Eighteen Designs of a Three-Helix Minibinder against a Putative Dual Specificity Phosphatase

The target is a putative dual specificity protein phosphatase from Candidatus Deianiraea vastatrix, and the sequence shown may be one domain of it. Enzymes of this family remove phosphate from tyrosine as well as from serine and threonine.

Target sequence: MIEVYKNLFVGSENDYFNIQNQDNWSVIHACKNFHNQILGVKGMQRIPPSNPERNFAIRNNKLSLNLIDGDDYKGLQQIYRDEINLIMNKAIDFINENIKTNKILVHCNQGVSRSPTIALLYLKKYTNALDNLPLKDAILEFKKLYPFYNPKNGMIEYVESQLLN

The binder is a 63-residue minibinder.

Starting design: MSDRSRSIISLLEEMIYEQGADGGSAEDAVEDFLEEFGINLDPDDEDLIRRLIEIIERARRRR

Co-folded model of the target and the binder:
């Protein structure tokens, strides 16, 4: 895992397993499989809109997200834009609420797409780390902080929709 | 095969790779997948549905 900002770490599921029993951590599971496990749902099963934890769940100082990575058809991402906004805004607000008191790990399965995207969005909204940079330069600067950053098109499209003026 | 069909297949394969293929019948899993992403299939997409089912069943046999 890599510290991309004071107390903010980005990594993979293996990085989570290495810290899961340590004190003074908050964790974001930026991956649907961990969210499914917390809800007792198998991998392909759908969590219905009537479930209040469909998009995210909090257990102690852990936030799980119903978030899938994909190089998918652009129309598919557009259909889920409102839910993606709820998920991403919850994630970056959770970072901001906990970063003063805890170290925070944001992880996904491989640590290359979903979790670093959340960190990029947090840095842009709540810090000066990427301030006043055009999006392309902000992405290049973030990749210096986190060299494993390799988002799929769904995450790229979401970042562009939120950060292009 | 259309670009739309390729994108749908790729999304399913990525989902299986990252979180597994388990959960209900393969038919139910395809229905859940399509509904999760708001994918509306035309009647002419029956071959795509069969292909999505086959992908899930094949992934379950390898595990």

Every structure here is modelled, and every change in binding is judged by computation, not at the bench.

In the starting design, helix 1 and helix 2 of the binder face the target, while helix 3 makes no listed contact. On helix 1, Leu11 sits on target Leu76, Leu12 on Met44, and Met15 on Met44 and Ile68. Glu14 and Glu18 form salt bridges with target Lys152 and Arg114, and Gln19 lies against Lys32 and Asn33. On helix 2, Ala29 and Phe33 rest on Met44, Glu35 and Glu36 pair with Arg46 and Arg54, and Phe37 covers Ile68 and Tyr80. The binder is thus largely acidic where the target is basic, and greasy around Met44. Each design below is compared with the incumbent, the best design up to that point.

1. The first design carries Y17S/Q19G/A29L/D32A. In the incumbent, Tyr17 only grazes target Gln110, Gln19 packs on Lys32 and Asn33 and hydrogen-bonds to the backbone of Gly43, Ala29 sits on Met44, and Asp32 lies against Arg46. The interface with the target after Y17S/Q19G/A29L/D32A is plausibly less stable, and the incumbent stays. The model finds no dependable placement for the new side chains. One likely factor is D32A, which removes a negative charge beside Arg46.

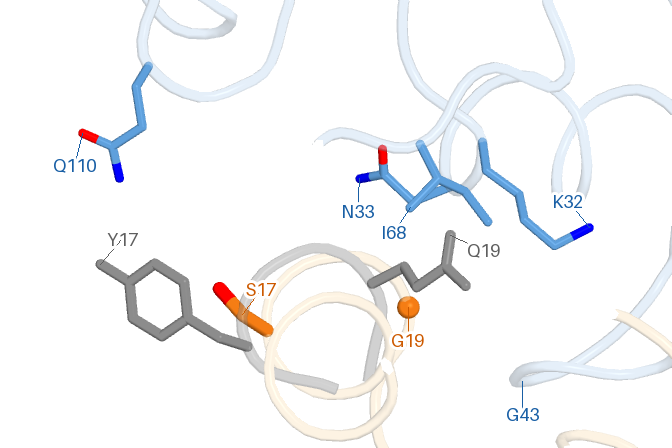
Close-up of Q19G and Y17S near target Lys32, Asn33, Gly43, Ile68 and Gln110, with old side chains gray, new ones orange and target residues blue. Throughout, dashed lines are the polar contacts of just the one model drawn; some don't hold up in repeat predictions, and the text doesn't count them.

2. The next design combines E18Q/D22K/A29D/F37K. Glu18 forms a salt bridge with target Arg114, Asp22 pairs backbone to backbone with Met44, Ala29 touches Met44, and Phe37 covers Ile68 and Tyr80. In this binder, E18Q/D22K/A29D/F37K is predicted to reduce binding, so the incumbent is unchanged. The modelled contacts are too uncertain to read. F37K probably hurts, since it puts a charge where an aromatic ring met greasy and aromatic neighbors.

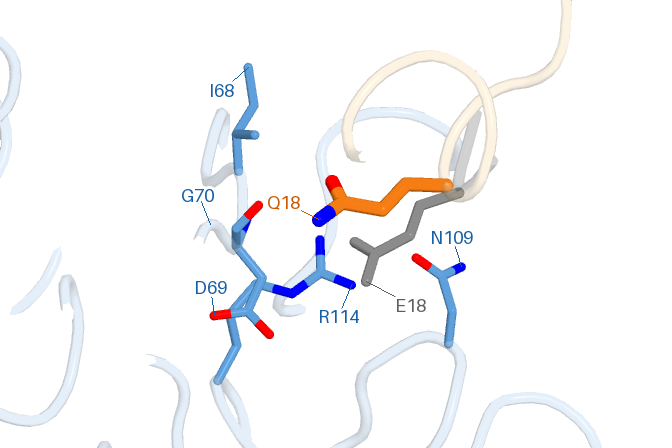
Close-up of E18Q, laid onto the incumbent's pose, with target Ile68, Asp69, Gly70, Asn109 and Arg114.

3. Here the swaps are E14I/G20E/E36L/G38T. Glu14 and Glu36 hold salt bridges with target Lys152 and Arg54, while Gly20 lightly touches Gly43 and Met44, and Gly38 brushes Ile79. With the incumbent as the baseline, E14I/G20E/E36L/G38T lowers predicted affinity for the target, and none of the four is kept. No trustworthy new contacts emerge. The likely cost is charge: Ile14 and Leu36 cannot pair with Lys152 and Arg54.

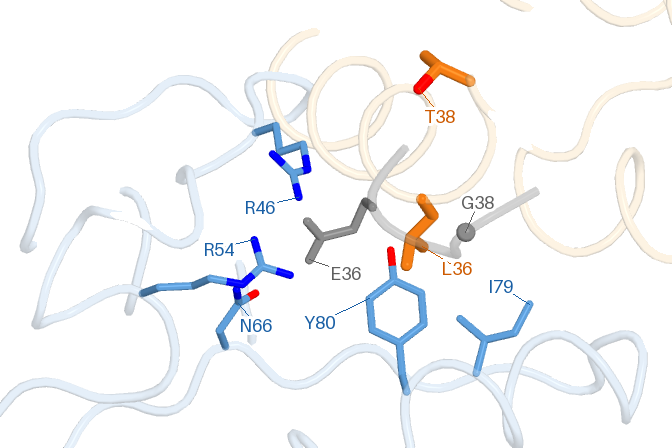
Close-up of E36L and G38T, laid onto the incumbent's pose, with target Arg46, Arg54, Asn66, Ile79 and Tyr80.

4. This design tests L11I/D22E/E36L/F37Y. Leu11 packs on target Leu76, Asp22 shares the backbone pairing with Met44, Glu36 bridges to Arg54, and Phe37 lies on Ile68 and Tyr80. The model suggests that L11I/D22E/E36L/F37Y leaves affinity for the target lower than before; the incumbent holds. Its new contacts cannot be assigned with confidence. Three of the swaps are mild in character, so the loss of charge in E36L is the plainest suspect, though not an isolated one.

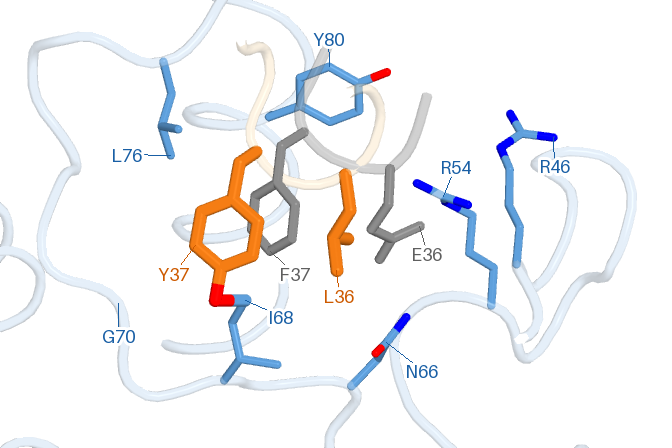
Close-up of F37Y and E36L with target Arg46, Arg54, Asn66, Ile68, Gly70, Leu76 and Tyr80.

5. The swaps are E14G/E18R/F33S/E36P. Three of the old residues are the acids that bridge to target Lys152, Arg114 and Arg54, and the fourth, Phe33, sits on Met44. The interface with the target after E14G/E18R/F33S/E36P is plausibly less stable, so the starting design remains the incumbent. Again the computed arrangement is unreliable. E18R probably contributes, because it sets a positive side chain against the positive Arg114.

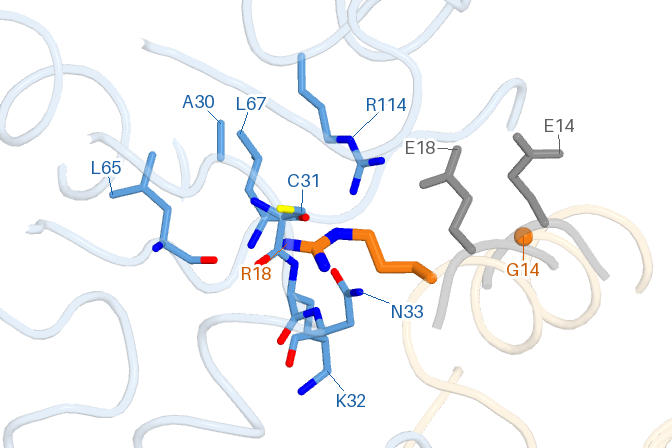
Close-up of E18R and E14G, laid onto the incumbent's pose, with target Ala30, Cys31, Lys32, Asn33, Leu65, Leu67 and Arg114.

6. This design brings I8L/M15Q/Q19V on helix 1 and I49R on helix 3. Ile8 grazes target Leu76, Met15 packs on Met44 and Ile68, Gln19 packs on Lys32 and Asn33 and bonds to the backbone of Gly43, and Ile49 has no steady contact. In this binder, I8L/M15Q/Q19V/I49R is predicted to boost binding by a large margin, and all four swaps carry forward into a new incumbent. Gln15 keeps Met44 but not Ile68, and Leu8, Val19 and Arg49 hold nothing steadily. Glu18 now also packs on Lys32. These contacts do not explain so large a gain, and no single swap can be credited.

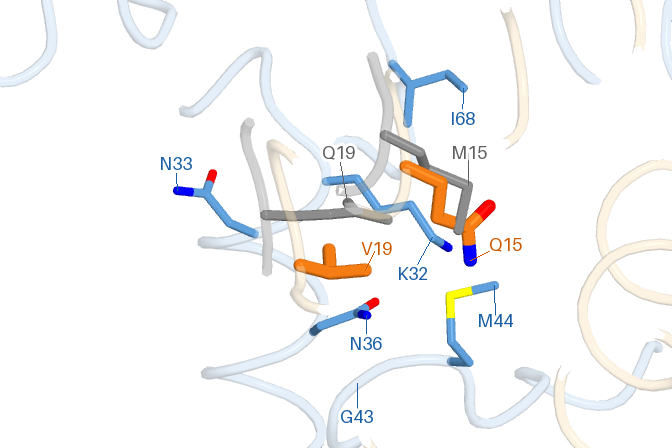
Close-up of Q19V and M15Q with target Lys32, Asn33, Asn36, Gly43, Met44 and Ile68.

7. On the new incumbent, the swaps are S10V/L11R/A29Y/F37A. Ser10 makes no steady contact, Leu11 packs on target Leu76, Ala29 now only grazes Met44, and Phe37 rests on Ile68. With the incumbent as the baseline, S10V/L11R/A29Y/F37A lowers predicted affinity for the target sharply, and the incumbent stays. The new side chains have no reliable position. L11R likely hurts by placing a charge against greasy Leu76.

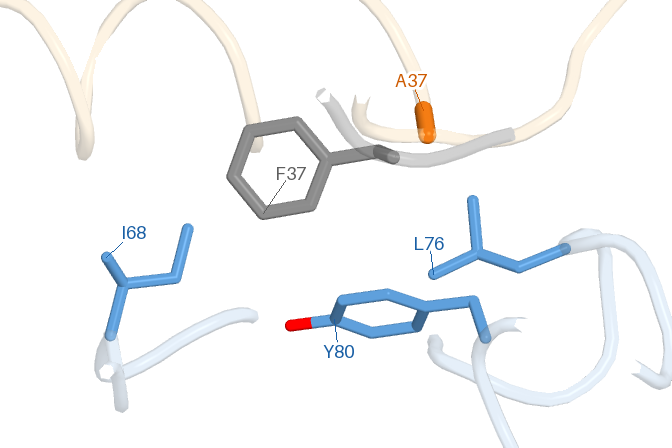
Close-up of F37A, laid onto the incumbent's pose, with target Ile68, Leu76 and Tyr80.

8. The swaps here are E18D/F33L/G38E/N40F. Glu18 is busy: it bonds to the backbone of target Lys32, packs on Lys32 and Asn33, and bridges to Arg114. Phe33 sits on Met44, Gly38 brushes Gln77, and Asn40 touches nothing steadily. The model suggests that E18D/F33L/G38E/N40F leaves affinity for the target far lower than before, and nothing is kept. The resulting contacts are not resolved. Asp18 keeps the charge but is shorter, and may not span the same partners.

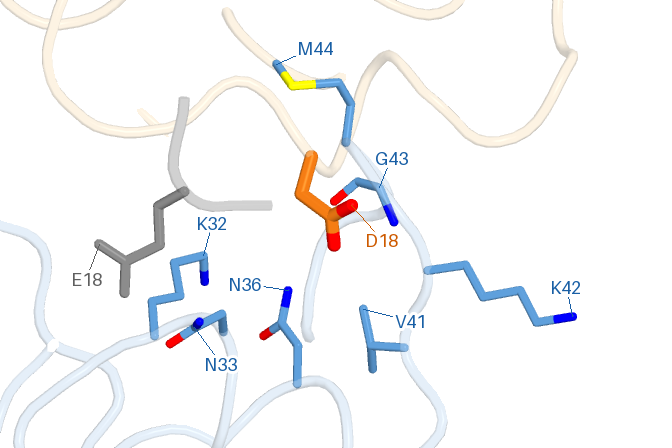
Close-up of E18D, laid onto the incumbent's pose, with target Lys32, Asn33, Asn36, Val41, Lys42, Gly43 and Met44.

9. This design makes V19S/G20F/D22M/E36W. Val19 and Gly20 have no steady contact, Asp22 skims target Lys42, Gly43 and Met44, and Glu36 packs on and bridges to Lys32. The interface with the target after V19S/G20F/D22M/E36W is plausibly far less stable, and the incumbent stands. The model gives no settled picture of the replacements. Trp36 is bulky and uncharged, so it probably cannot replace the bridge to Lys32.

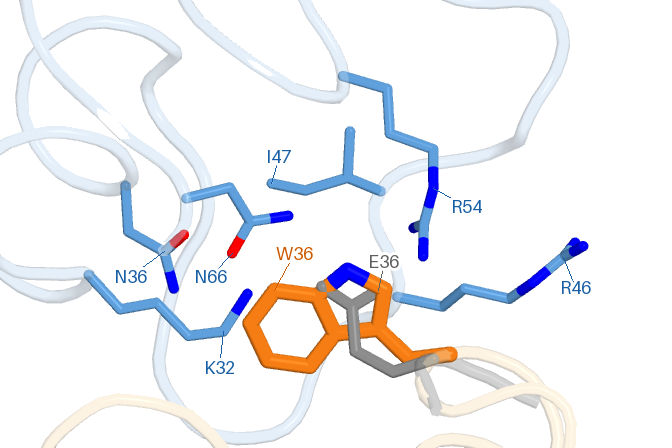
Close-up of E36W, laid onto the incumbent's pose, with target Lys32, Asn36, Arg46, Ile47, Arg54 and Asn66.

10. The swaps are S7W/E18M/E35Y/N40H. Ser7 lightly touches target Asp72, Glu18 holds Lys32, Asn33 and Arg114 as before, Glu35 packs on Arg46, and Asn40 is free of steady contact. In this binder, S7W/E18M/E35Y/N40H is predicted to reduce binding greatly; the incumbent is retained. Where the new residues would sit remains unclear. The loss of negative charge at 18 and 35, opposite basic residues, is a reasonable explanation.

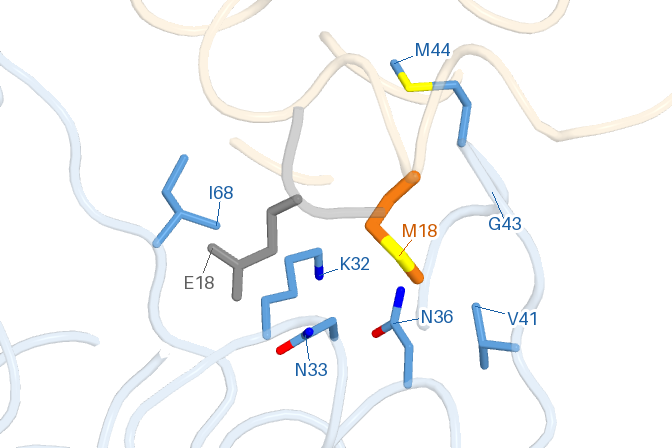
Close-up of E18M, laid onto the incumbent's pose, with target Lys32, Asn33, Asn36, Val41, Gly43, Met44 and Ile68.

11. Here E14P/Q15D/F37Y/I39Y are combined. Glu14 bridges to target Lys152, Gln15 packs on Met44, Phe37 packs on Ile68, and Ile39 has no steady partner. With the incumbent as the baseline, E14P/Q15D/F37Y/I39Y lowers predicted affinity for the target by a wide margin, so all four are dropped. No firm contacts replace the old ones. E14P removes the charge that faces Lys152, which may be part of the cost.

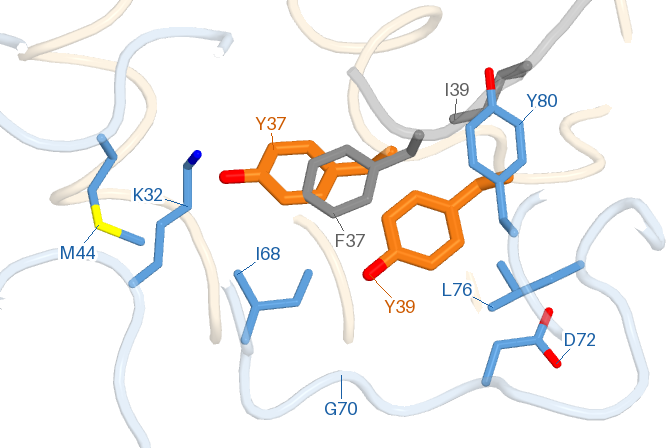
Close-up of F37Y and I39Y with target Lys32, Met44, Ile68, Gly70, Asp72, Leu76 and Tyr80.

12. This design carries E14R/Q15K/E18K/G20P. Glu14 and Glu18 bridge to target Lys152 and Arg114, Gln15 sits on Met44, and Gly20 makes no steady contact. The model suggests that E14R/Q15K/E18K/G20P leaves affinity for the target far lower than before, and the incumbent continues. The altered helix has no dependable pose. Like charges probably repel, with Arg14 and Lys18 now facing basic residues.

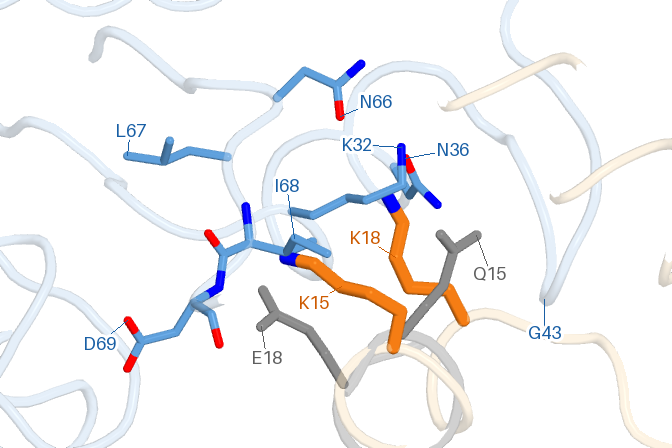
Close-up of E18K and Q15K, laid onto the incumbent's pose, with target Lys32, Asn36, Gly43, Asn66, Leu67, Ile68 and Asp69.

13. The swaps are D22P/S25T in the loop and E35D/E36D on helix 2. Asp22 skims target Lys42, Gly43 and Met44, Ser25 touches nothing steadily, Glu35 packs on Arg46, and Glu36 bridges to Lys32. The interface with the target after D22P/S25T/E35D/E36D is plausibly far less stable, and the incumbent remains. The new contacts are not clear enough to explain why. Both acids keep their charge, though Asp is shorter than Glu and may reach less well.

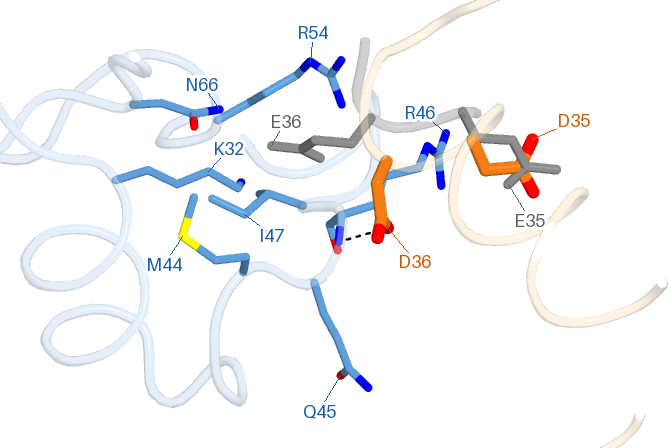
Close-up of E36D and E35D with target Lys32, Met44, Gln45, Arg46, Ile47, Arg54 and Asn66.

14. The same pair, E35D/E36D, returns with A21L/F33W. Ala21 has no steady contact, Phe33 packs on target Met44, Glu35 on Arg46, and Glu36 bridges to Lys32. In this binder, A21L/F33W/E35D/E36D is predicted to reduce binding, and the incumbent is kept. This time the contacts can be read. Trp33 stays on Met44, and Asp36 bridges to both Lys32 and Arg54, yet residue 35 loses Arg46 and Glu18 loses its packing on Lys32. Leu11, Leu12 and Gln15 even gain neighbors, so the contacts alone do not account for the result.

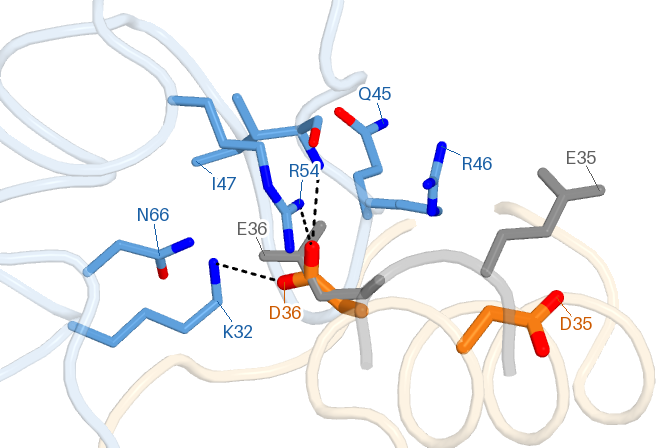
Close-up of E36D and E35D with target Lys32, Gln45, Arg46, Ile47, Arg54 and Asn66.

15. This design tests A21G/D32Y/F33Y/E36Q. Ala21 is without steady contact, Asp32 and Phe33 both pack on target Met44, and Glu36 packs on and bridges to Lys32. With the incumbent as the baseline, A21G/D32Y/F33Y/E36Q lowers predicted affinity for the target heavily, and no swap survives. The model cannot place the new residues securely. Gln36 is close to Glu in size but neutral, so the lost bridge to Lys32 is a likely factor.

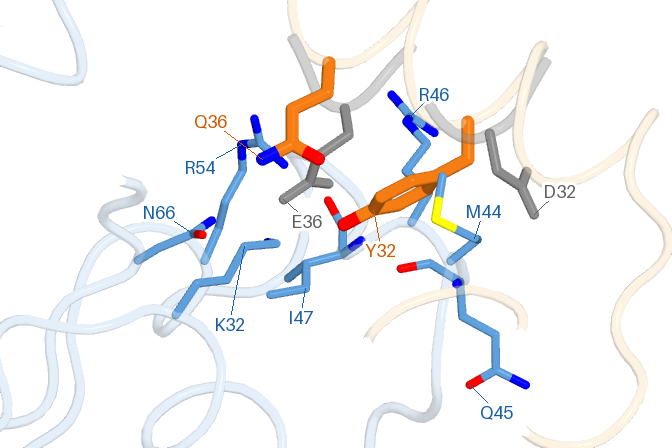
Close-up of E36Q and D32Y, laid onto the incumbent's pose, with target Lys32, Met44, Gln45, Arg46, Ile47, Arg54 and Asn66.

16. The swaps are S10R/L11Y/Q15D/N40D. Ser10 and Asn40 lack steady contacts, Leu11 packs on target Leu76, and Gln15 packs on Met44. The model suggests that S10R/L11Y/Q15D/N40D leaves affinity for the target far lower than before; the incumbent is unchanged. No convincing contacts form in their place. Tyr11 is larger and more polar than Leu, and perhaps suits greasy Leu76 less well.

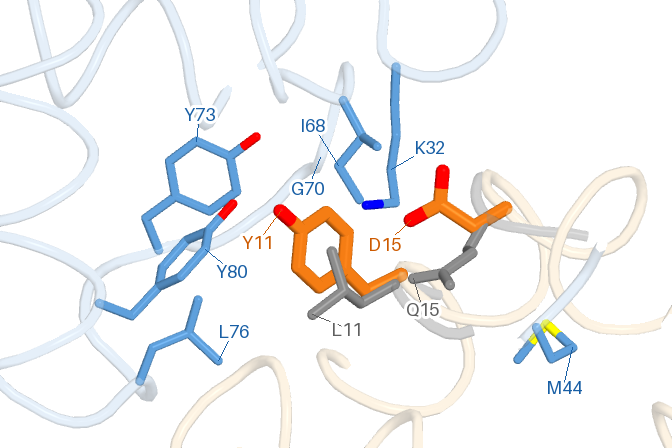
Close-up of Q15D and L11Y, laid onto the incumbent's pose, with target Lys32, Met44, Ile68, Gly70, Tyr73, Leu76 and Tyr80.

17. This design combines D22E/A29L/E36D/F37H. Asp22 skims target Lys42, Gly43 and Met44, Ala29 grazes Met44, Glu36 bridges to Lys32, and Phe37 packs on Ile68. The interface with the target after D22E/A29L/E36D/F37H is plausibly more stable, and all four swaps join the new incumbent. Glu22 pairs backbone to backbone with Met44, Leu29 packs on Met44, Asp36 bridges to Arg46 and Arg54, and His37 moves to Tyr80. Leu12, Gln15 and Ile16 also gain contacts. Leu29 offers Met44 more greasy surface than Ala, which may help, but the swaps are not separated.

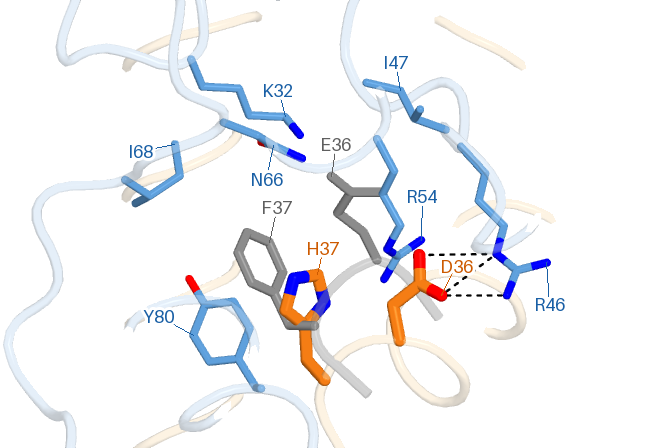
Close-up of E36D and F37H with target Lys32, Arg46, Ile47, Arg54, Asn66, Ile68 and Tyr80.

18. On this incumbent, the swaps are R4S/V19P/L29V/N40D. Arg4 brushes target Gly75 and Gln77, Val19 now packs on Lys32, Asn33 and Gly43, Leu29 packs on Met44, and Asn40 is free. In this binder, R4S/V19P/L29V/N40D is predicted to reduce binding severely, and the incumbent stays. The replacements find no reliable footing. Val29 is smaller than Leu and probably covers less of Met44.

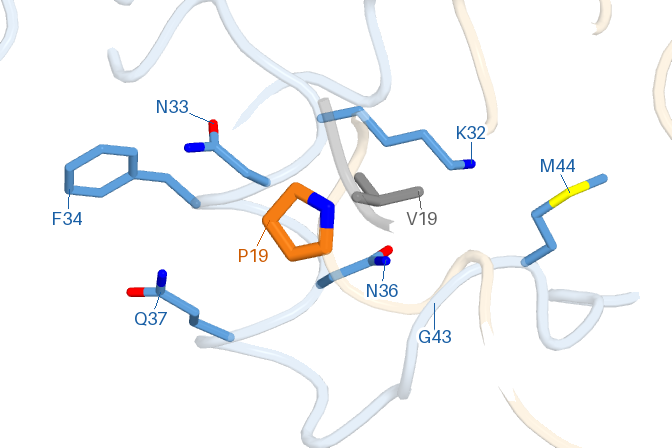
Close-up of V19P, laid onto the incumbent's pose, with target Lys32, Asn33, Phe34, Asn36, Gln37, Gly43 and Met44.

The best design overall is therefore the seventeenth, which differs from the start by I8L/M15Q/Q19V/D22E/A29L/E36D/F37H/I49R and is predicted to bind far better.

Final design: MSDRSRSLISLLEEQIYEVGAEGGSAEDLVEDFLEDHGINLDPDDEDLRRRLIEIIERARRRR

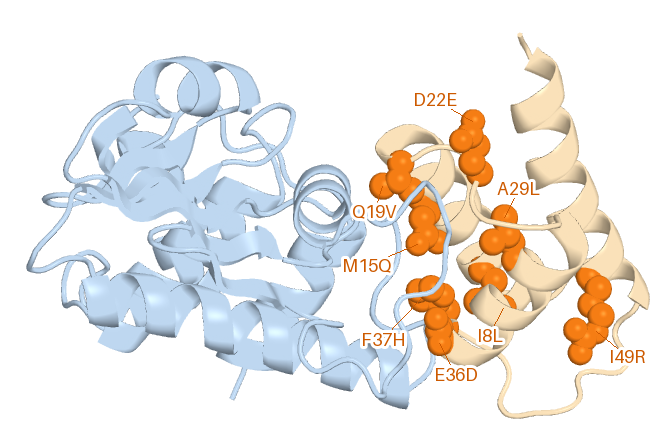
The whole final complex, with the target pale blue, the binder pale orange, and the side chains that differ from the start shown as orange spheres.

What this target wants, as far as the predictions go, is an acidic binder with a greasy center. On helix 1 they favor Glu at 14 and 18, facing target Lys152 and Arg114; every replacement tried at either position, even E18D, falls in a losing design. On helix 2 they favor Glu35 for Arg46 and an acid at 36 for Arg46 and Arg54. Asp36 succeeds beside Glu35 but loses twice when E35D comes with it, so the two positions may depend on each other.

Around Met44, they favor Leu12, Ile16 and Leu29, although A29L also appears in a losing design. Leu11 suits Ile68 and Tyr80, and Phe33 is best left alone, since Ser, Leu, Trp and Tyr all lose there. Position 37 seems to want a ring, with His chosen over Phe, yet Tyr loses twice. Gln15 and Val19 serve the patch around Lys32, where Asp or Lys at 15 and Gly, Ser or Pro at 19 do not prosper.

The predictions advise against positive or neutral side chains opposite the target's basic residues, and against charge beside Leu76 or Tyr80. Because the swaps always come in fours, these remain leanings rather than proven rules for single residues.